Study notes: what a small binder needs to hold Tax1-binding protein 3

The target is Tax1-binding protein 3, a small protein built around a PDZ domain, a fold best known for gripping the tail ends of other proteins. The sequence used here is:
Target sequence: MSYIPGQPLTAVVQRVEIHKLRQGENLILGFSIGGGIDQDPTQNPFSEDKTDKGIYVTRVTEGGPAEVAGLKMGDKIMQVNGWDMTMVTHDQARKRLTKKNEEVVRLLVTRHSLQEAVRQSMMS

The site combines a target strand, running roughly from N26 to G34, with a target helix that includes H90, D91, R94, K95, L97 and T98. Nearby loops add K99, K100 and N101. The surface is mixed: L27, L29, F31, I33 and L97 are oily, R22, R59, R94, K95, K99 and K100 are positively charged, and E25 and D91 are negatively charged.

The binder is a 67-residue miniprotein with four strands and a helix. It begins as:
Starting binder sequence: GKREIEIILEKDEDGYYYVPLTLKEGNSSEFLKQVEFKTRRAALKALREFVEEYRGKYRVKVKIEEN

Every structure and every binding effect described here is computed, not measured, and may be mistaken. The starting binder has no reliably modelled pose, so its own contacts are unknown. Each candidate below alters the working design, meaning the best one so far, and replaces it only if binding is predicted to improve.

Candidate: E to Y at position 30, on the binder's third strand. Determine whether binding rises after this mutation.
Prediction: Yes, it rises, and by a large margin. The old contacts of E30 cannot be described, because the starting pose is unreliable. In the new model, binder Y30 lies against target G30, F31, S32 and R59 and hydrogen-bonds to T61. A likely reason is that an aromatic ring offers this mixed patch more surface than a short charged chain does. Y30 joins the working design.

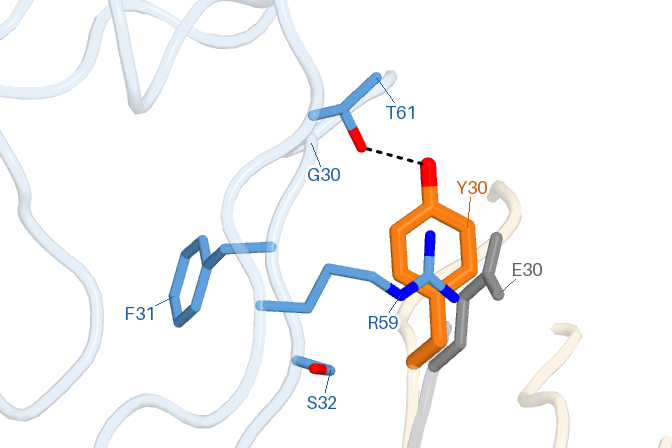
Close-up of E to Y at position 30, with the old side chain in gray, the new one in orange and target residues G30, F31, S32, R59 and T61 in blue. Throughout, dashed lines are the polar contacts of just the one model drawn; the text follows the consensus of the predictions, so the two can differ.

Candidate: E to R at position 36 with F to Y at position 37, both on strand 3. What does this pair do to the strength of the complex?
Prediction: It weakens it greatly. Binder E36 had rested on target K100, and F37 had only grazed E25; neither replacement keeps a steady contact. Elsewhere, binder E25 loses its salt bridge with target R59, Y30 comes away from R59, and a backbone pairing between binder F31 and target F31 disappears. Placing a positive arginine near positive K100 may contribute, but the two mutations cannot be judged separately. The working design stays as it was.

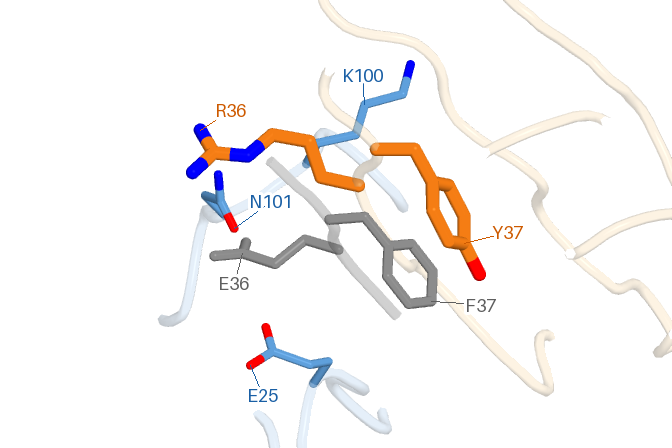
Close-up of E to R at position 36 and F to Y at position 37, with target residues E25, K100 and N101.

Candidate: K to I at position 63, on strand 4. State whether this mutation is favourable or unfavourable for binding.
Prediction: Unfavourable, strongly so. K63 made only a slight contact with target D91, and I63 makes none that lasts. Isoleucine has no charge to offer an aspartate, which may matter, though so faint a contact hardly accounts for so large a drop. The strand 3 contacts also shift: the backbones of binder L32 and Q34 gain hydrogen bonds to target N26, while Y30 loses R59 and the backbone pairings with target F31 and L27 are lost. K63 stays.

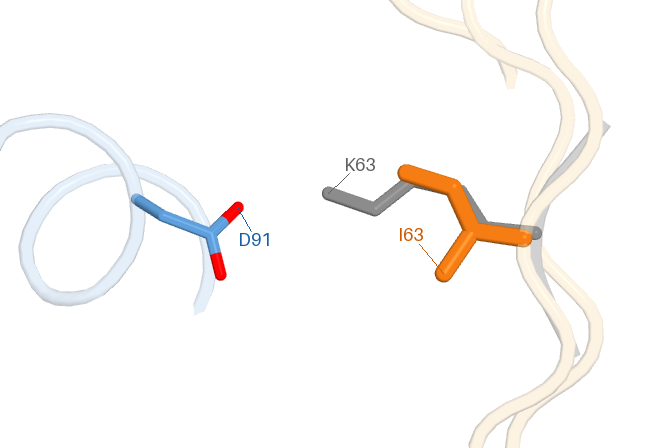
Close-up of K to I at position 63, with target residue D91.

Candidate: I to V at position 8, on strand 1, with K to I at position 24, on strand 2. Determine whether binding rises after this pair.
Prediction: No, it falls plainly. I8 lightly touched target R94 and K24 lightly touched H90; both contacts vanish, while binder T22 gains one with R94. Valine is smaller than isoleucine, which may explain the first loss. Such faint contacts do not fully explain the result, and the pair leaves the blame unassigned. Neither mutation is kept.

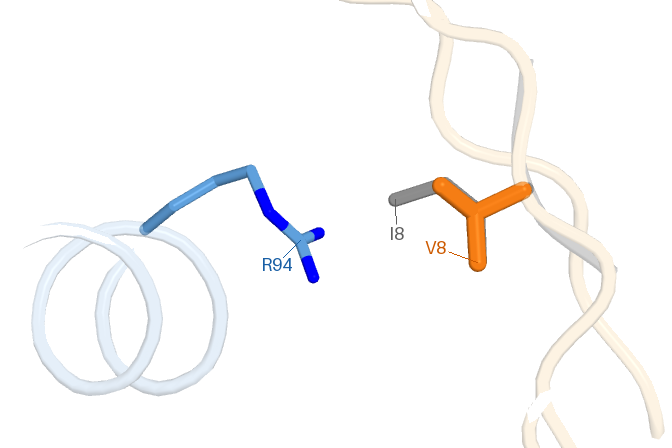
Close-up of I to V at position 8, with target residue R94.

Candidate: S to N at position 29 with Y to L at position 30, neighbours on strand 3. What does this pair do to the strength of the complex?
Prediction: It weakens it greatly, and the new pose is too uncertain to read. In the working design, S29 pairs backbone to backbone with target I33 and both touches and hydrogen-bonds to H90. Y30 covers G30, F31, S32 and R59 and bonds to T61. Leucine has no polar group for that last bond, a plausible part of the loss, but S29N could be equally to blame. S29 and Y30 remain.

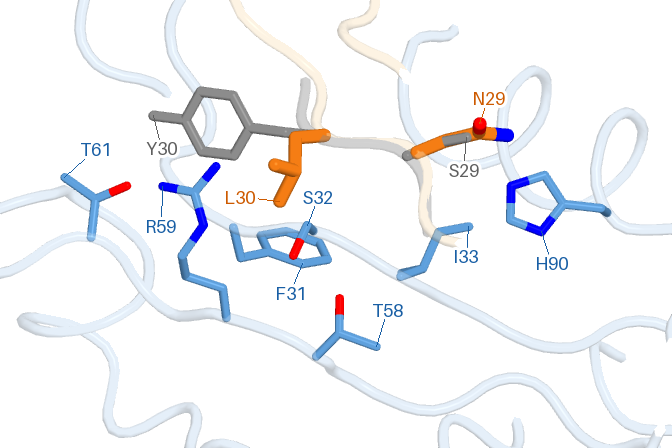
Close-up of S to N at position 29 and Y to L at position 30, laid onto the earlier design's pose, with target residues F31, S32, I33, T58, R59, T61 and H90.

Candidate: D to Y at position 12, on strand 1, with F to M at position 31, on strand 3. State whether this pair is favourable or unfavourable for binding.
Prediction: Unfavourable, strongly so, again without a trustworthy pose. D12 had a salt bridge with target K100. Binder F31 sat among target L29, F31, I33, R94, L97 and T98, with its backbone paired to that of target F31. Tyrosine lacks the charge that suits K100, and methionine lacks an aromatic ring; either could contribute. The working design is unchanged.

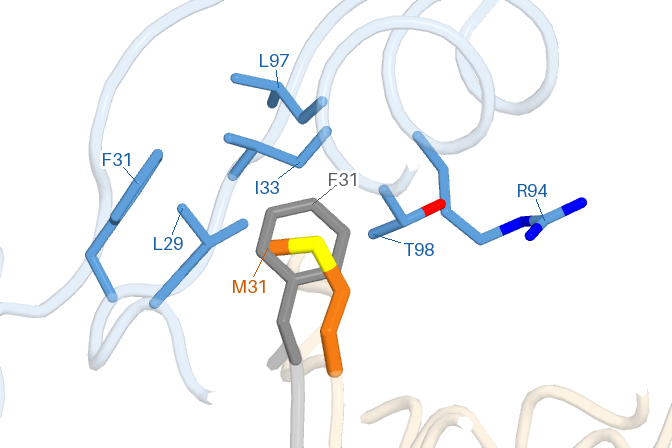
Close-up of F to M at position 31, with target residues L29, F31, I33, R94, L97 and T98.

Candidate: F to L at position 31, alone. Determine whether binding rises after this mutation.
Prediction: No, it falls a long way, and the pose can no longer be trusted. The old phenylalanine filled the largely oily pocket around target L29, F31, I33 and L97. Leucine is oily too, so greasiness alone seems not to be enough; the lost size and aromatic ring are the likelier reason. F31 stays.

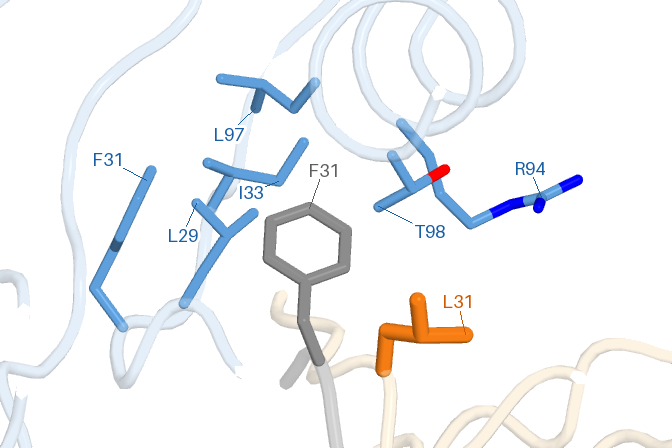
Close-up of F to L at position 31, with target residues L29, F31, I33, R94, L97 and T98.

Candidate: S to N at position 28, on strand 3, with K to R at position 57, on the helix. What does this pair do to the strength of the complex?
Prediction: It weakens it greatly, and no dependable pose remains. S28 touched and hydrogen-bonded to target T58, whereas K57 had no steady target contact. Since K57R also keeps its positive charge, the bulkier asparagine at 28 is the easier suspect, but that is inference, as neither mutation is isolated. Both original residues stay.

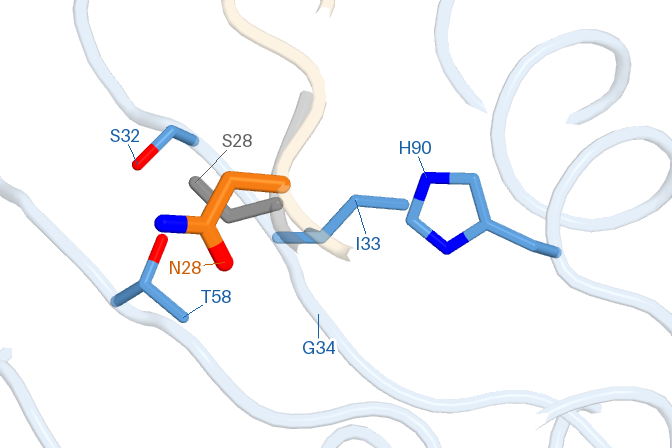
Close-up of S to N at position 28, with target residues S32, I33, G34, T58 and H90.

Candidate: E to D at position 10, on strand 1, with Y to W at position 30, on strand 3. State whether this pair is favourable or unfavourable for binding.
Prediction: Unfavourable, strongly so, with no reliable pose. E10 held a salt bridge with target R94, and Y30 had its broad contact plus the bond to T61. Aspartate keeps the charge on a shorter chain, and tryptophan keeps an aromatic group but is bulkier. Either change could upset the fit, and the pair does not say which. E10 and Y30 are retained.

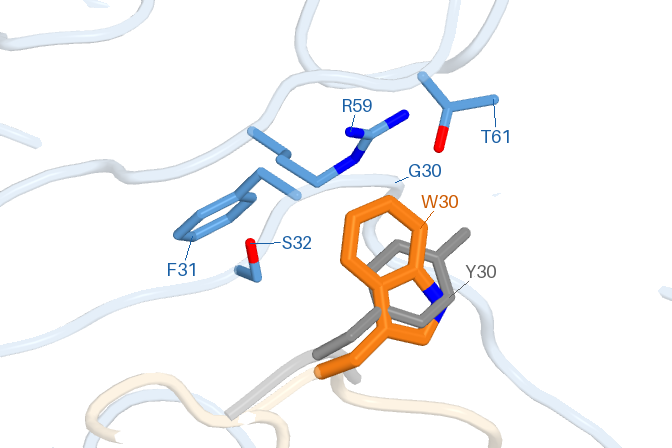
Close-up of Y to W at position 30, with target residues G30, F31, S32, R59 and T61.

Candidate: F to M at position 31, this time without a partner. Determine whether binding rises after this mutation.
Prediction: No, it falls, plainly but less than when D12Y came with it. M31 still touches target L29, F31, R94, L97 and T98, but it loses I33 and the backbone pairing with target F31. Y30 also loses its bond to T61. Methionine's lack of a ring probably makes it a poorer filler here. The comparison suggests that D12Y added harm of its own. F31 stays.

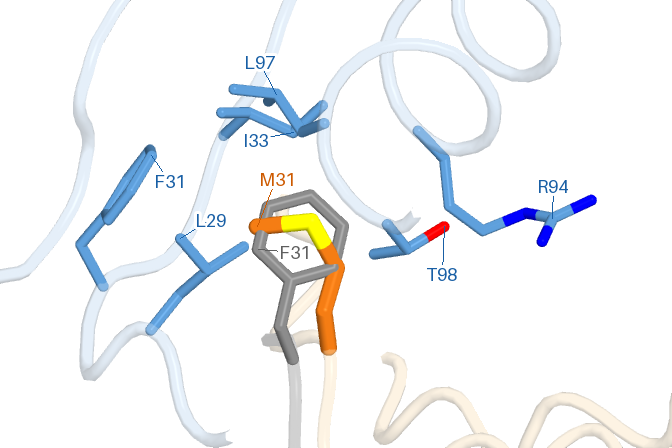
Close-up of F to M at position 31 as a single mutation, with target residues L29, F31, I33, R94, L97 and T98.

Candidate: Q to I at position 34 with F to R at position 37, both on strand 3. What does this pair do to the strength of the complex?
Prediction: It strengthens it, plainly. Q34 touched target L27 and T98, and its side chain bonded to the backbone of T98. I34 gives up that bond and the L27 contact, but keeps T98 and the backbone pairing with L27. F37 had barely reached target E25; R37 forms a salt bridge with it, a sensible match of opposite charges. Binder E36 also gains a salt bridge with R22. The arginine looks the clearer contributor, though the pair does not prove it. I34 and R37 both enter the working design.

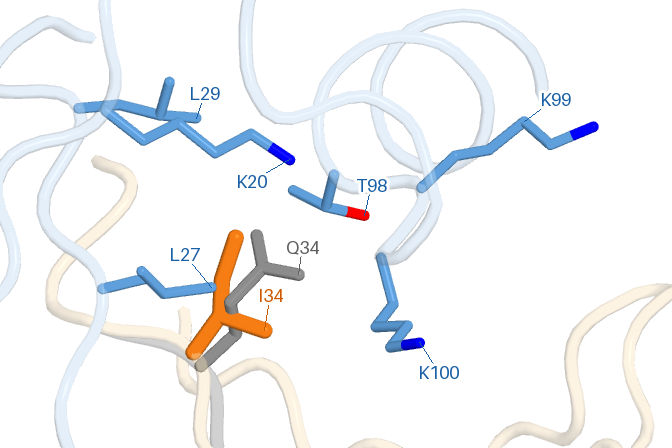
Close-up of Q to I at position 34, with target residues K20, L27, L29, T98, K99 and K100.

Candidate: E to Y at position 10, on strand 1, with Y to K at position 16, on strand 2. State whether this pair is favourable or unfavourable for binding.
Prediction: Unfavourable, plainly. E10 had bridged to target R94 and rested on K95; Y10 instead bonds to the backbone of T98 and K100. Y16 had lain on K100, and K16 holds nothing steadily. Binder E6 picks up a salt bridge with R94, which may soften the loss. Removing a negative charge and adding a positive one fits this positive edge poorly. Neither mutation is kept.

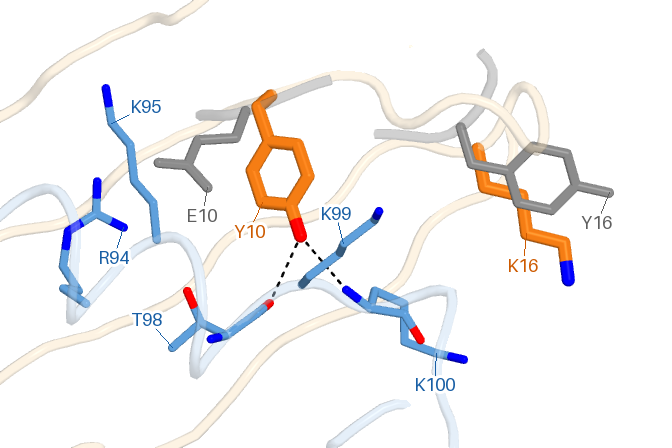
Close-up of E to Y at position 10 and Y to K at position 16, with target residues R94, K95, T98, K99 and K100.

Candidate: E to Y at position 10, alone. Determine whether binding rises after this mutation.
Prediction: No, it falls a long way. Y10 bonds to the backbone of target T98 but gives up R94 and K95, and contacts from Y16 to K100, T22 to R94 and Y30 to R59 go too. Losing the negative charge beside two positive residues is the likely reason. Why the fall is steeper than with Y16K present is unclear, although the E6 bridge to R94 is missing here. E10 stays.

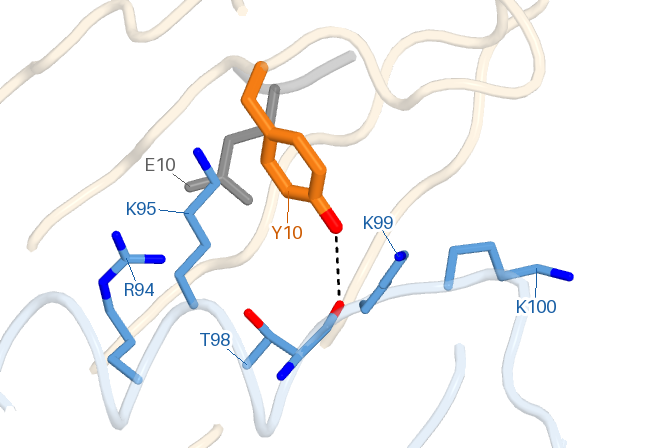
Close-up of E to Y at position 10, with target residues R94, K95, T98, K99 and K100.

Candidate: D to S at position 12, on strand 1, with E to V at position 25, on strand 2. What does this pair do to the strength of the complex?
Prediction: It weakens it greatly, and the pose becomes unreliable. D12 now only brushes target K100 and N101, while binder E25 has a salt bridge with target R59. Valine cannot form that bridge, so E25V is the likelier culprit, though the pair does not settle it. Both acids stay.

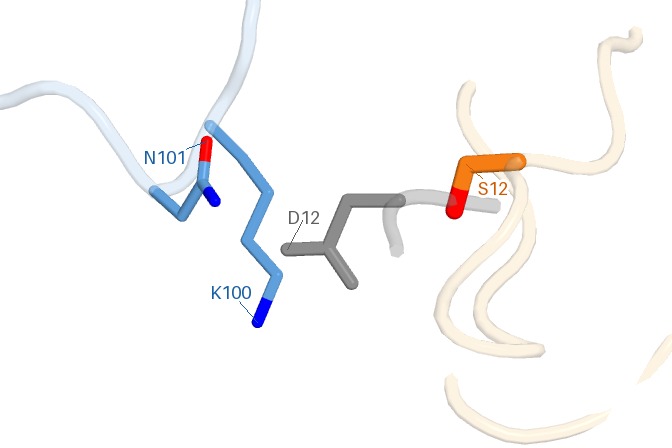
Close-up of D to S at position 12, with target residues K100 and N101.

Candidate: Y to K at position 16, on strand 2, with I back to Q at position 34, on strand 3. State whether this pair is favourable or unfavourable for binding.
Prediction: Unfavourable, plainly. K16 loses the contact with target K100. Q34 regains L27 and the side-chain bond to the backbone of T98, yet this does not rescue the candidate. Binder E36 also loses R22, L27 and K100. Like charges at K16 and K100 may be part of the cause; the effect of position 34 stays hidden. Y16 and I34 remain.

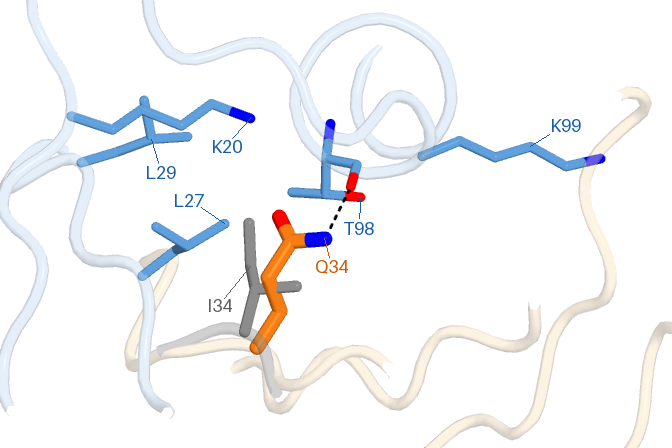
Close-up of I to Q at position 34, with target residues K20, L27, L29, T98 and K99.

Candidate: E to N at position 36, on strand 3. Determine whether binding rises after this mutation.
Prediction: No, it stays flat. N36 loses the salt bridge with target R22 and the contact with L27, but still rests on K100. Asparagine is polar but uncharged, so the charge at 36 seems to add little here. With no gain, E36 stays in the working design.

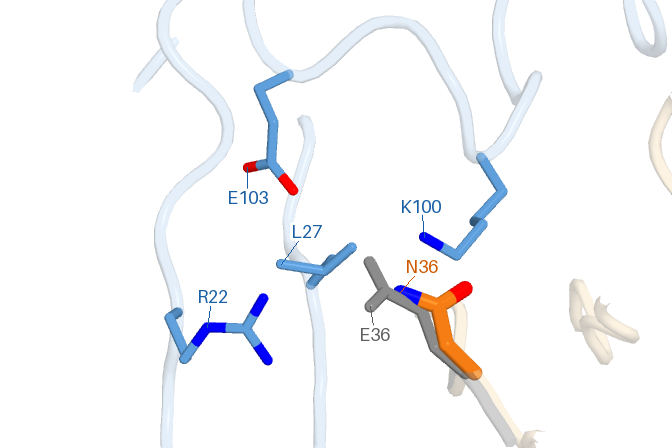
Close-up of E to N at position 36, with target residues R22, L27, K100 and E103.

Candidate: E to Y at position 10, on strand 1, with K to I at position 63, on strand 4. What does this pair do to the strength of the complex?
Prediction: It weakens it greatly, with no dependable pose. E10 bridges to target R94, and K63 now bridges to D91; neither replacement carries a charge to do so. E10Y alone was already predicted to be very costly, so this pair adds little about K63. Both charged residues stay.

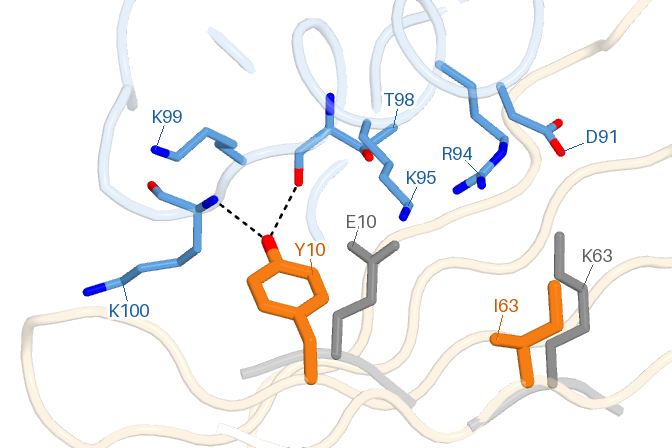
Close-up of E to Y at position 10 and K to I at position 63, with target residues D91, R94, K95, T98, K99 and K100.

Candidate: Y to K at position 16, alone. State whether this mutation is favourable or unfavourable for binding.
Prediction: Unfavourable, plainly. Y16 lies on target K100, and K16 has no steady contact. Binder D12 gains K99, but T22 loses R94 and E36 loses R22 and L27. An aromatic ring can sit against a lysine, whereas a second lysine brings like charge, the probable reason. Y16 stays.

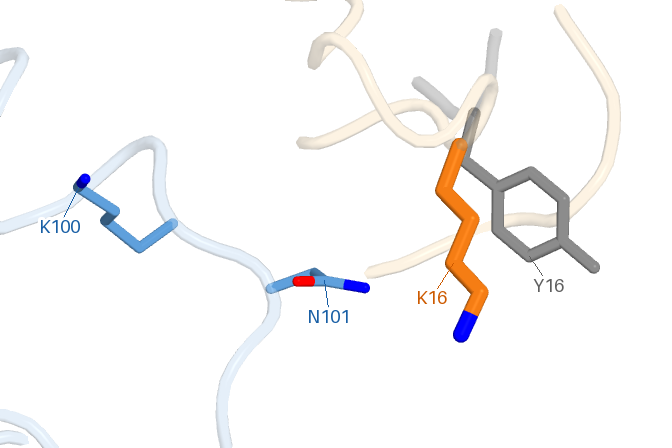
Close-up of Y to K at position 16, with target residues K100 and N101.

The best design overall is therefore the one carrying Y30, I34 and R37, predicted to bind far better than the start:
Final binder sequence: GKREIEIILEKDEDGYYYVPLTLKEGNSSYFLKIVERKTRRAALKALREFVEEYRGKYRVKVKIEEN

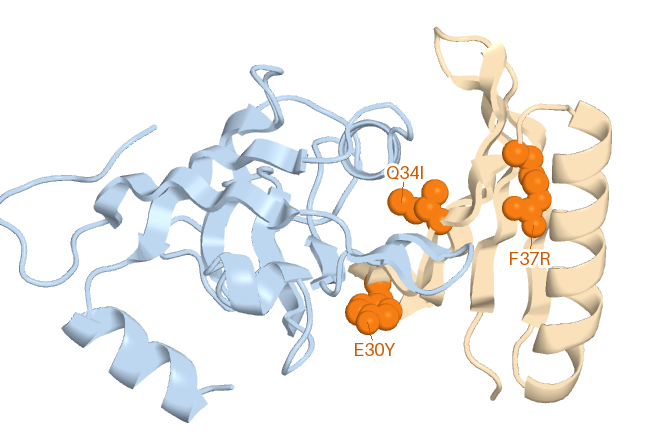
The whole final complex, with the target in pale blue, the binder in pale orange and the side chains that differ from the start as orange spheres.

What does this target want from a binder? The predictions favor a third strand that carries the centre of the interface. Position 31 wants phenylalanine: leucine and methionine, each tested alone, both lose. Position 30 favors tyrosine over glutamate; leucine and tryptophan fared badly there too, but only alongside other mutations. Small serines at 28 and 29 look worth keeping, with the same caution.

Around that centre, charge should oppose charge. Glutamate at 10 suits target R94 and K95, and its loss alone is costly. Lysine at 63 suits D91, and swapping it for isoleucine alone is also costly. Glutamate at 25 facing R59, and arginine at 37 facing target E25, follow the same logic but were never isolated. Tyrosine at 16 suits K100 better than lysine does.

Some positions are open. Glutamate and asparagine look equivalent at 36, and isoleucine against glutamine at 34 is unresolved. One blemish remains: binder E6 and E65 sit near target D91, like charge beside like, though E65 also bridges to R94.

What the predictions advise against is shrinking or replacing the ring at 31, stripping the negative charge at 10 or the positive charge at 63, and placing a lysine at 16 beside K100.